Q: What is the target, and where is the site?

A: It is a head-tail connector protein from Bacteroidaceae. The site spans helices and their neighbouring loops.

Q: The target sequence is MYISVDDLKRHLNIDYDEDDQYLTDLIDAAESAIELYIQQPLSNLADDDGNLPSDLKMAVRILAGGFYANREPAAFAASSEIPYGLTFLLIQRRKLS

The starting nanobody is QVQLVESGGGLVQAGGSLRLSCAASGSTSSIRRMGWYRQAPGKQRDFLAVIHRIGLELYADSVKGRFTISRDNAKNTAYLQMNSLKVEDTAVYYCAAYLYGIGGEEYWGQGTQVTVSS

The predicted pose of the binder on its target:
């Protein structure tokens, strides 16, 4: 994972630990969705220290935060797409096949 | 640590349906997502679908609306329901599981053949 649970908690202004496992799963889902959109693994874009560019980190935070805000099962079932507001962060990273 | 066994492949006529199963055994409590891929002869392995622990389902555009991924947590089994099958869906279908950890561990099944006849 390229952002920590603590990073996401700061982004979401969460100050308790009870959701830490759930937040871990949301980060995983966000990274997976971004990889699908950009058609390449995030490891291709990480530096030697394992850090993503700041625009990709922000995309992960925003997408995971969106999943957190939309905890309804229907929202999860429908959210196979990157929200339009995030495509501007990701389009330049997309690998053409 | 994790073993995956695919089943349910076979021969089916175009327009037909098939359901693949992937049974996981071993250290399954660490699995955060399960996915399906396929590889036709002479082609790269293509992503089809993934289901996350939180229930999020992601699909490749080529199979949206035709394929549905699901899981049975009690059996540690993922399923791929494939409807409206086309000749171009002919491939070896692979199950994958992704675990927690730095760099993430991934495990693959042996594959199951799906052949769609016209």
């Amino acid at each position: 994972m390229y952002i920590s649970v603590d990073d996401l908690k700061r982004h979401l202004n969460i100050d308790y630990d009870e959701d830490d496992q759930y937040l871990t799963d949301l980060i995983d889902a966000a990274e997976s969705a971004i990889e699908l959109y950009i058609q390449q693994p995030l490891s291709n874009l990480a530096d030697d220290d394992g850090n993503l560019p700041s625009d990709l980190k922000m995309a992960v935070r925003i997408l995971a935060g969106g999943f957190y805000a939309n905890r309804e099962p229907a929202a999860f079932a429908a959210s196979s797409e990157i929200p339009y507001g995030l495509t501007f962060l990701l389009i330049q990273r997309r690998k053409l096949s | 640590q994790v073993q995956l066994v695919e089943s349910g492949g076979g021969l089916v006529q175009a327009g037909g349906s098939l359901r693949l199963s992937c049974a996981a055994s071993g250290s399954t409590s660490s699995i955060r997502r399960m996915g399906w891929y396929r590889q036709a002869p002479g082609k790269q392995r293509d992503f089809l679908a993934v289901i996350h622990r939180i229930g999020l389902e992601l699909y490749a555009d080529s199979v949206k609306g035709r394929f549905t991924i699901s899981r049975d947590n009690a059996k540690n089994t993922a399923y791929l329901q494939m409807n409206s099958l086309k000749v171009e869906d002919t491939a070896v279908y692979y199950c994958a599981a992704y675990l927690y950890g730095i760099g993430g561990e991934e495990y693959w099944g042996q594959g199951t053949q799906v052949t769609v006849s016209s």

How should I read what follows?

A: Structures and outcomes alike are computed, and none is confirmed by experiment. Numbering is sequential along each chain. Every mutation is in the binder, and each mutant is built from and compared with the incumbent, the best design so far.

Q: Do isoleucine in place of Arg32, methionine in place of Leu56 and valine in place of Tyr100 strengthen or weaken the complex?

A: They are predicted to strengthen it, and all are kept. The starting design has no reliable pose, but this mutant does. Ile32 in CDR1 rests against target Asp25 and Asp28, Met56 in CDR2 meets target Ala29, Phe67 and Phe76, and Val100 in CDR3 grazes target Thr24. No single mutation can take the credit.

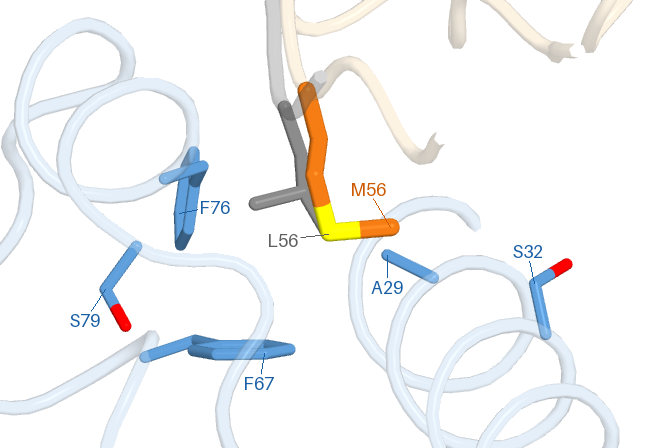
Methionine in place of Leu56, old side chain gray and new orange, with target Ala29, Phe67 and Phe76 in blue. Throughout, dashed lines are the polar contacts of just the one model drawn; a bond that most other predictions lack is treated as absent in the text.

Q: Do leucine in place of Ile32 and threonine in place of Gly101 improve binding?

A: Yes, as modelled, and both carry forward. Leu32 keeps target Asp28 and trades Asp25 for Met1 and Thr24. In CDR3, Gly101 has no steady partner, whereas Thr101 forms a backbone-to-backbone hydrogen bond with target Met1. Binder Ile102 also reaches that methionine, while binder Arg33 gains packing on target Ser32 and a salt bridge to Glu35. Either mutation could be responsible.

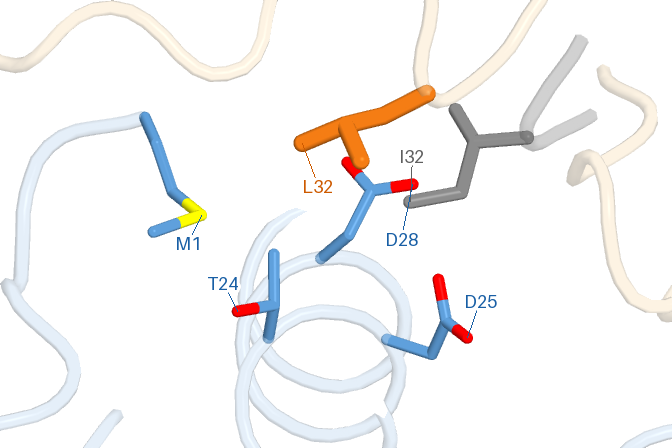
Leucine in place of Ile32, with target Met1, Thr24, Asp25 and Asp28.

Q: Does proline in place of His52 undermine what the incumbent does well?

A: No, it is predicted to build on it, and the proline stays. His52 in CDR2 hydrogen-bonds to target Asp28 and Ser32 and packs against Asp28 and Ala29; proline only brushes the surface. Binder Met56 loses target Ala29, but binder Arg33 gains a backbone hydrogen bond to target Asp28, plus packing and a salt bridge with Glu31. The smaller, stiffer residue may let the arginine settle against this acidic helix.

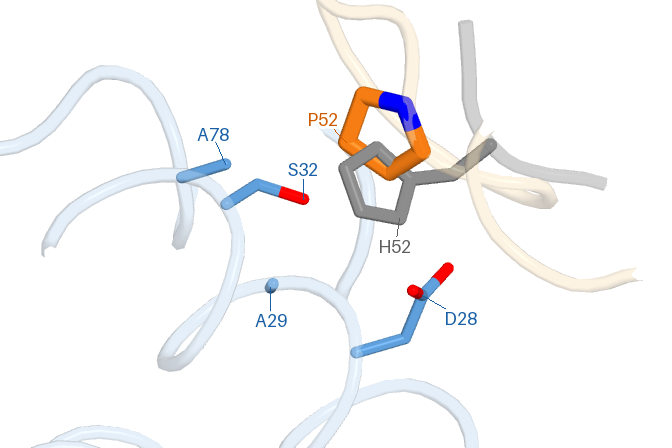
Proline in place of His52, with target Asp28, Ala29, Ser32 and Ala78.

Q: Are tyrosine in place of Arg33 and lysine in place of Tyr98 gain-of-affinity mutations?

A: No, predicted affinity falls sharply, and no dependable pose remains. Arg33 in CDR1 forms salt bridges with target Asp28, Glu31 and Glu35, which neutral tyrosine cannot replace. Tyr98 in CDR3 only skims target Glu35 and Pro41. Losing the arginine seems the likelier cause, though the lysine may contribute.

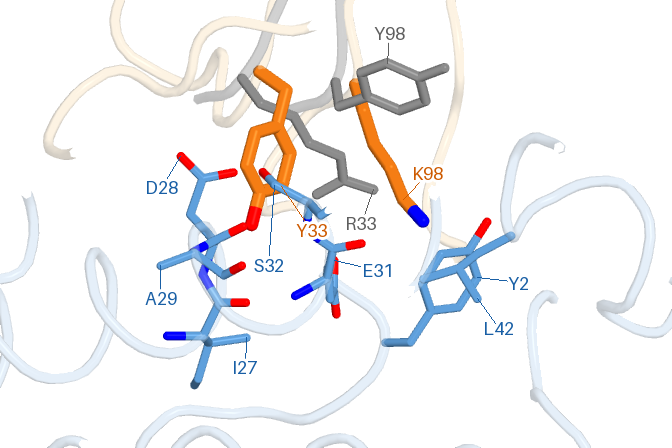
Tyrosine in place of Arg33 and lysine in place of Tyr98, overlaid on the incumbent's pose, with target Asp28, Glu31 and Ser32.

Q: Does leucine in place of Gly55 strengthen or weaken the complex?

A: It weakens the modelled complex. Gly55 in CDR2 lightly touches target Ala74 and Ala75. Leucine reaches target Ala29 and Phe67, but binder Arg53 loses its backbone hydrogen bond to target Asp28. Accommodating a side chain may distort the loop.

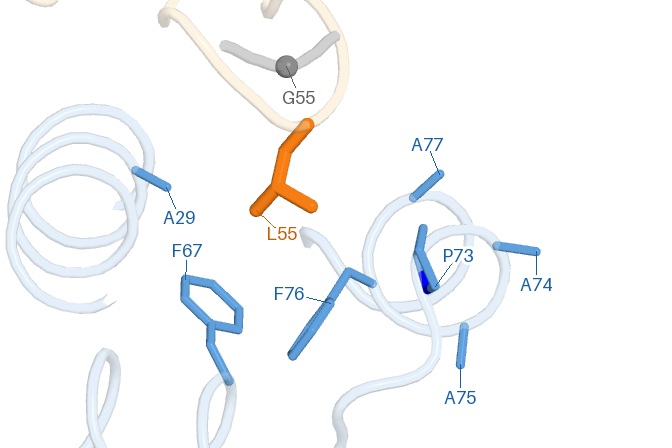
Leucine in place of Gly55, with target Ala29, Phe67, Ala74 and Ala75.

Q: Do isoleucine in place of Arg33 and tyrosine in place of Leu58 improve binding?

A: No, predicted binding is far worse, with no trustworthy pose. Isoleucine has no charge to offer the target's acidic helix. Leu58 in CDR2 nestles among target Ser32, Leu36, Ala78 and Ser79, where tyrosine may be too large. The two effects cannot be separated.

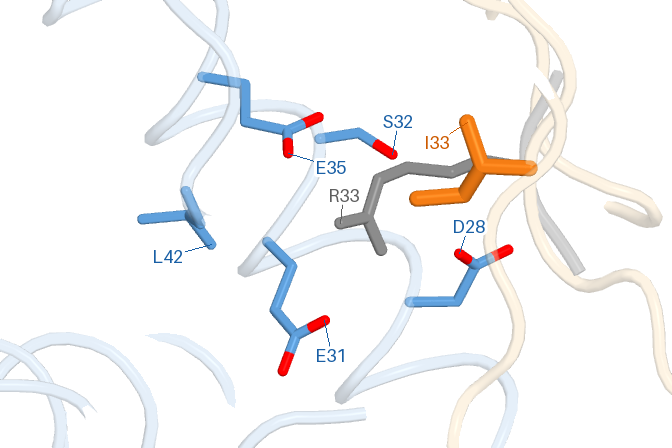
Isoleucine in place of Arg33, overlaid on the incumbent's pose, with target Asp28, Glu31 and Glu35.

Q: Does valine in place of Met56 undermine the incumbent?

A: No, it roughly keeps pace in the predictions, so methionine stays. Met56 makes a backbone-to-backbone hydrogen bond with target Ala75, while valine instead leans on target Phe76. One contact may offset the other.

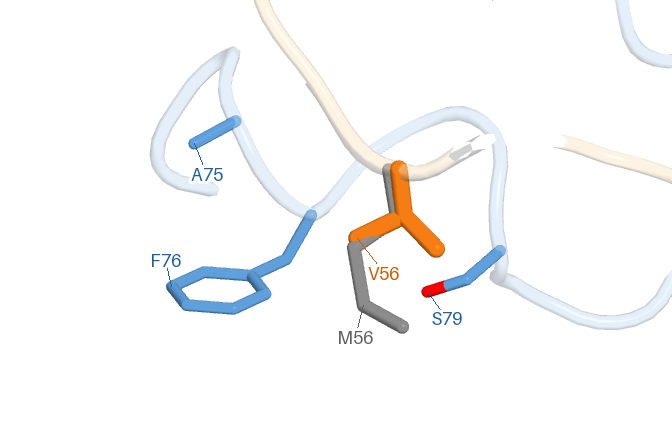
Valine in place of Met56, with target Ala75, Phe76 and Ser79.

Q: Is aspartate in place of Leu32 a gain-of-affinity mutation?

A: No, expected affinity drops steeply, and the binder cannot be placed reliably. Leu32 lies against target Met1, Thr24 and Asp28. Aspartate probably sacrifices that packing while bringing a negative charge close to target Asp25 and Asp28.

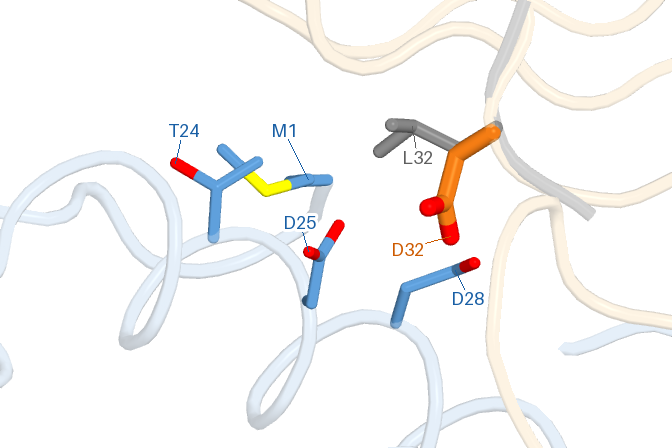
Aspartate in place of Leu32, overlaid on the incumbent's pose, with target Met1, Thr24, Asp25 and Asp28.

Q: Do lysine in place of Tyr98, aspartate in place of Gly103 and arginine in place of Glu106 strengthen or weaken the complex?

A: They are predicted to weaken it greatly, leaving the pose uncertain. In the incumbent's CDR3, Tyr98 has little contact, Gly103 bonds to the backbone of target Met1, and Glu106 hydrogen-bonds to target Ser43. All three mutations alter charge, and any could be to blame.

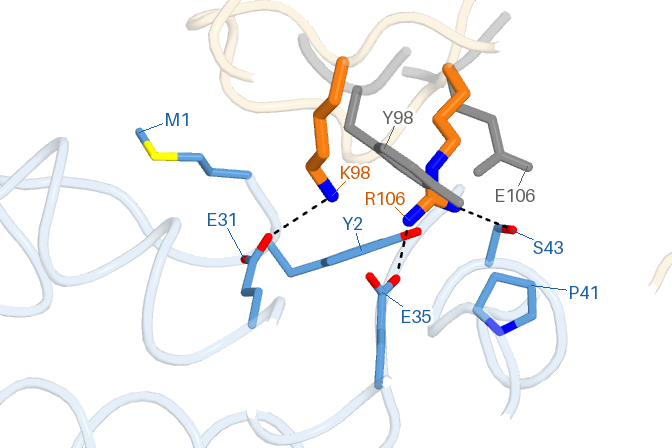
Arginine in place of Glu106 and lysine in place of Tyr98, with target Glu35, Pro41 and Ser43.

Q: Does valine in place of Leu99 improve binding?

A: No, it makes computed binding much worse. Leu99 in CDR3 shares a backbone hydrogen bond with target Met1, which valine merely grazes. Binder Ile102 also loses that methionine, and framework Trp108 loses target Pro41. Valine branches closer to the backbone and may reshape the loop despite its similar chemistry.

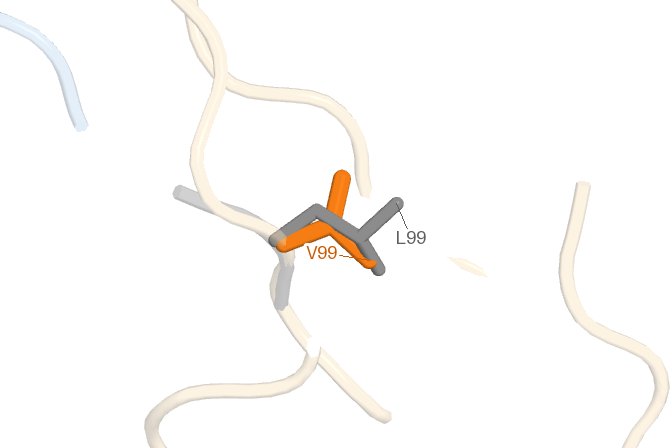
Valine in place of Leu99, with no target residue near enough to draw.

Q: Does asparagine in place of Leu58 undermine the incumbent?

A: Yes, severely, according to the prediction, and no convincing pose survives. Leucine's contacts include target Leu36 and Ala78, both nonpolar. Asparagine is similar in size but polar, which suggests that this spot needs a hydrophobic side chain.

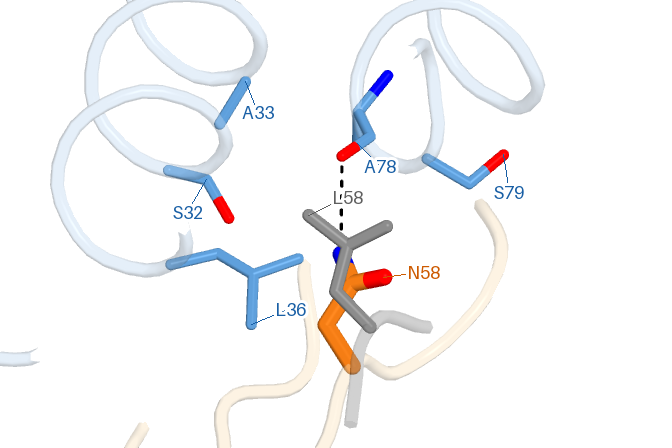
Asparagine in place of Leu58, with target Ser32, Leu36, Ala78 and Ser79.

Q: Do leucine in place of Met56, methionine in place of Ile102 and histidine in place of Gly103 bring a gain in affinity?

A: No, they reduce predicted affinity. Leu56 and His103 preserve the backbone bonds to target Ala75 and Met1, and the histidine adds packing on target Gly50 and a hydrogen bond to Asn51. Binder position 102 keeps target Ser4 but exchanges Met1 for Ile3. That exchange might matter, but it is not isolated here.

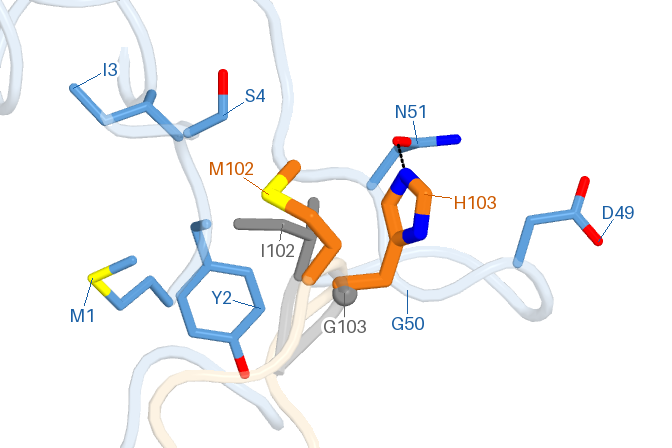
Histidine in place of Gly103 and methionine in place of Ile102, with target Met1, Ile3, Ser4, Gly50 and Asn51.

Q: Does tryptophan in place of Gly55 strengthen or weaken the complex?

A: It weakens the predicted complex. Where glycine hardly touches anything, tryptophan spreads over target Leu26, Ala29, Phe67 and Pro73. As with leucine, extra packing does not pay, perhaps because the loop prefers a backbone shape that glycine adopts easily.

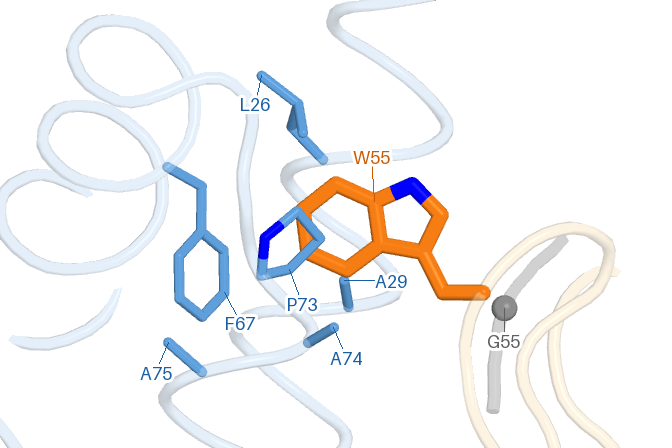
Tryptophan in place of Gly55, with target Leu26, Ala29, Phe67 and Pro73.

Q: Does asparagine in place of Gly103 improve binding?

A: No, modelled binding worsens. Asparagine retains the backbone bond to target Met1 and adds contact with target Gly50, but binder Ile102 comes off the methionine. The histidine-bearing mutant loses that packing too, so a side chain at 103 may displace its neighbour.

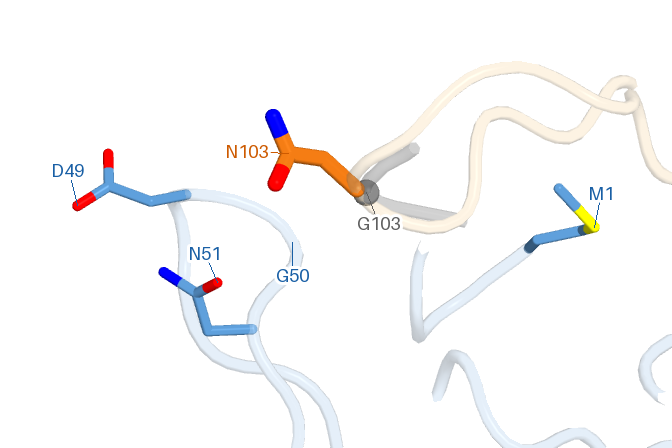
Asparagine in place of Gly103, with target Met1, Gly50 and Asn51.

Q: Do valine in place of Pro52, tyrosine in place of Val100 and tyrosine in place of Gly103 undermine the incumbent?

A: Yes, the predicted loss is large, and the pose shifts. Val52 presses on target Asp28 and Ala29, and Tyr100 adds target Thr24 to its Met1 contact, but Tyr103 loses the backbone bond to that methionine. Despite some new contacts elsewhere, binder Arg33 stops packing on target Glu31, and framework Tyr37 and Arg45 lose contacts with target Pro41 and Lys95. The blame cannot be assigned to one mutation.

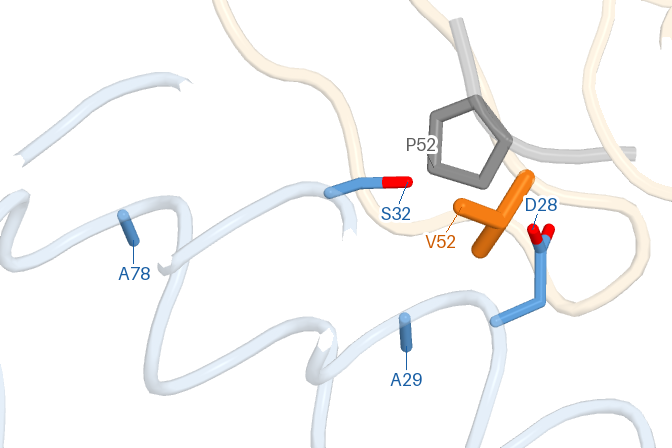
Valine in place of Pro52, with target Asp28, Ala29, Ser32 and Ala78.

Q: Is threonine in place of Ile54 a gain-of-affinity mutation?

A: No, computed affinity declines. This CDR2 position keeps target Asp25 and moves from Ala74 to Ala75. Binder Tyr98 gains packing on target Pro41, but binder Arg33 and Arg53 lose their backbone bonds to target Asp28, and binder Val50 leaves target Ser32. The larger, nonpolar isoleucine may help seat both loops.

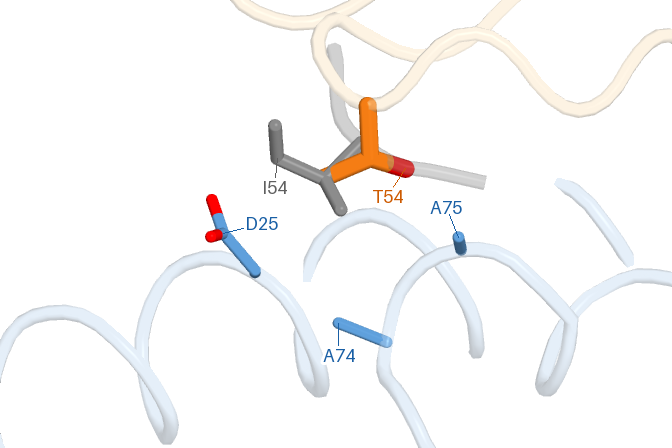
Threonine in place of Ile54, with target Asp25, Ala74 and Ala75.

Q: Does alanine in place of Tyr98 strengthen or weaken the complex?

A: It is predicted to strengthen it, and is kept. Tyrosine only skims target Glu35 and Pro41, and alanine has no steady contact, yet binder Arg33 now packs against target Glu35. Removing the ring may give the arginine room.

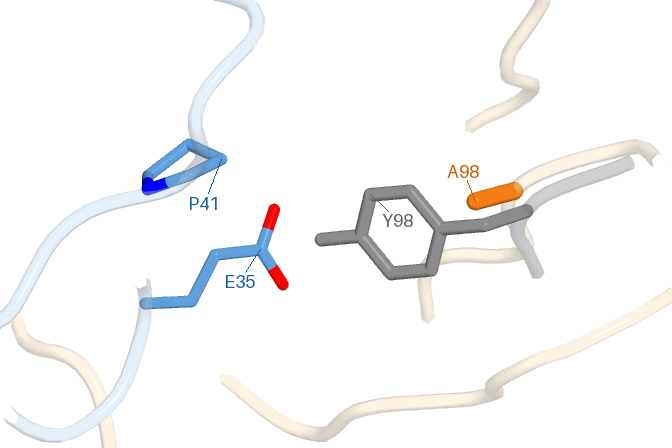
Alanine in place of Tyr98, with target Glu35 and Pro41.

Q: Which design is best overall?

A: That alanine mutant, which is predicted to be far better than the start and has a confidently modelled interface. It carries Leu32, Pro52, Met56, Ala98, Val100 and Thr101.

Its sequence is QVQLVESGGGLVQAGGSLRLSCAASGSTSSILRMGWYRQAPGKQRDFLAVIPRIGMELYADSVKGRFTISRDNAKNTAYLQMNSLKVEDTAVYYCAAALVTIGGEEYWGQGTQVTVSS

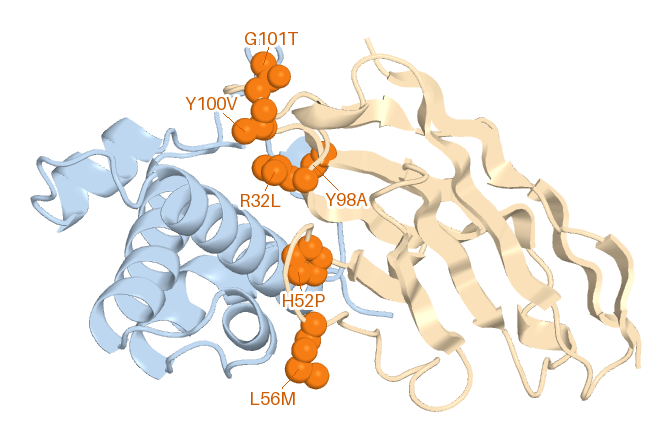
The final complex, target pale blue and binder pale orange, with side chains that differ from the start as orange spheres.

Q: What does this target want from a binder?

A: Along its acidic helix, the predictions favor positive charge: binder Arg33 facing target Asp28, Glu31 and Glu35, and binder Arg53 facing target Asp25. Nearby, they favor the binder's nonpolar Leu32, Ile54 and Leu58, with either methionine or valine at 56 and compact residues at 52 and 98.

They also favor a CDR3 shaped around target Met1, with backbone hydrogen bonds from binder Leu99, Thr101, Gly103 and Gly104 and packing from Val100 and Ile102. Binder Glu106 bonds to target Ser43, while framework Tyr37, Phe47 and Trp108 cover the patch formed by target Leu36, Gln39 and Pro41.

The predictions argue against aspartate at binder position 32, polar replacements at 54 and 58, valine at 99, and enlarging Gly55 or Gly103. Replacing Arg33 also looks costly, although it is only seen alongside other mutations. Added contacts at one position can accompany a weaker predicted complex, so judge each mutation by what its neighbours keep as well.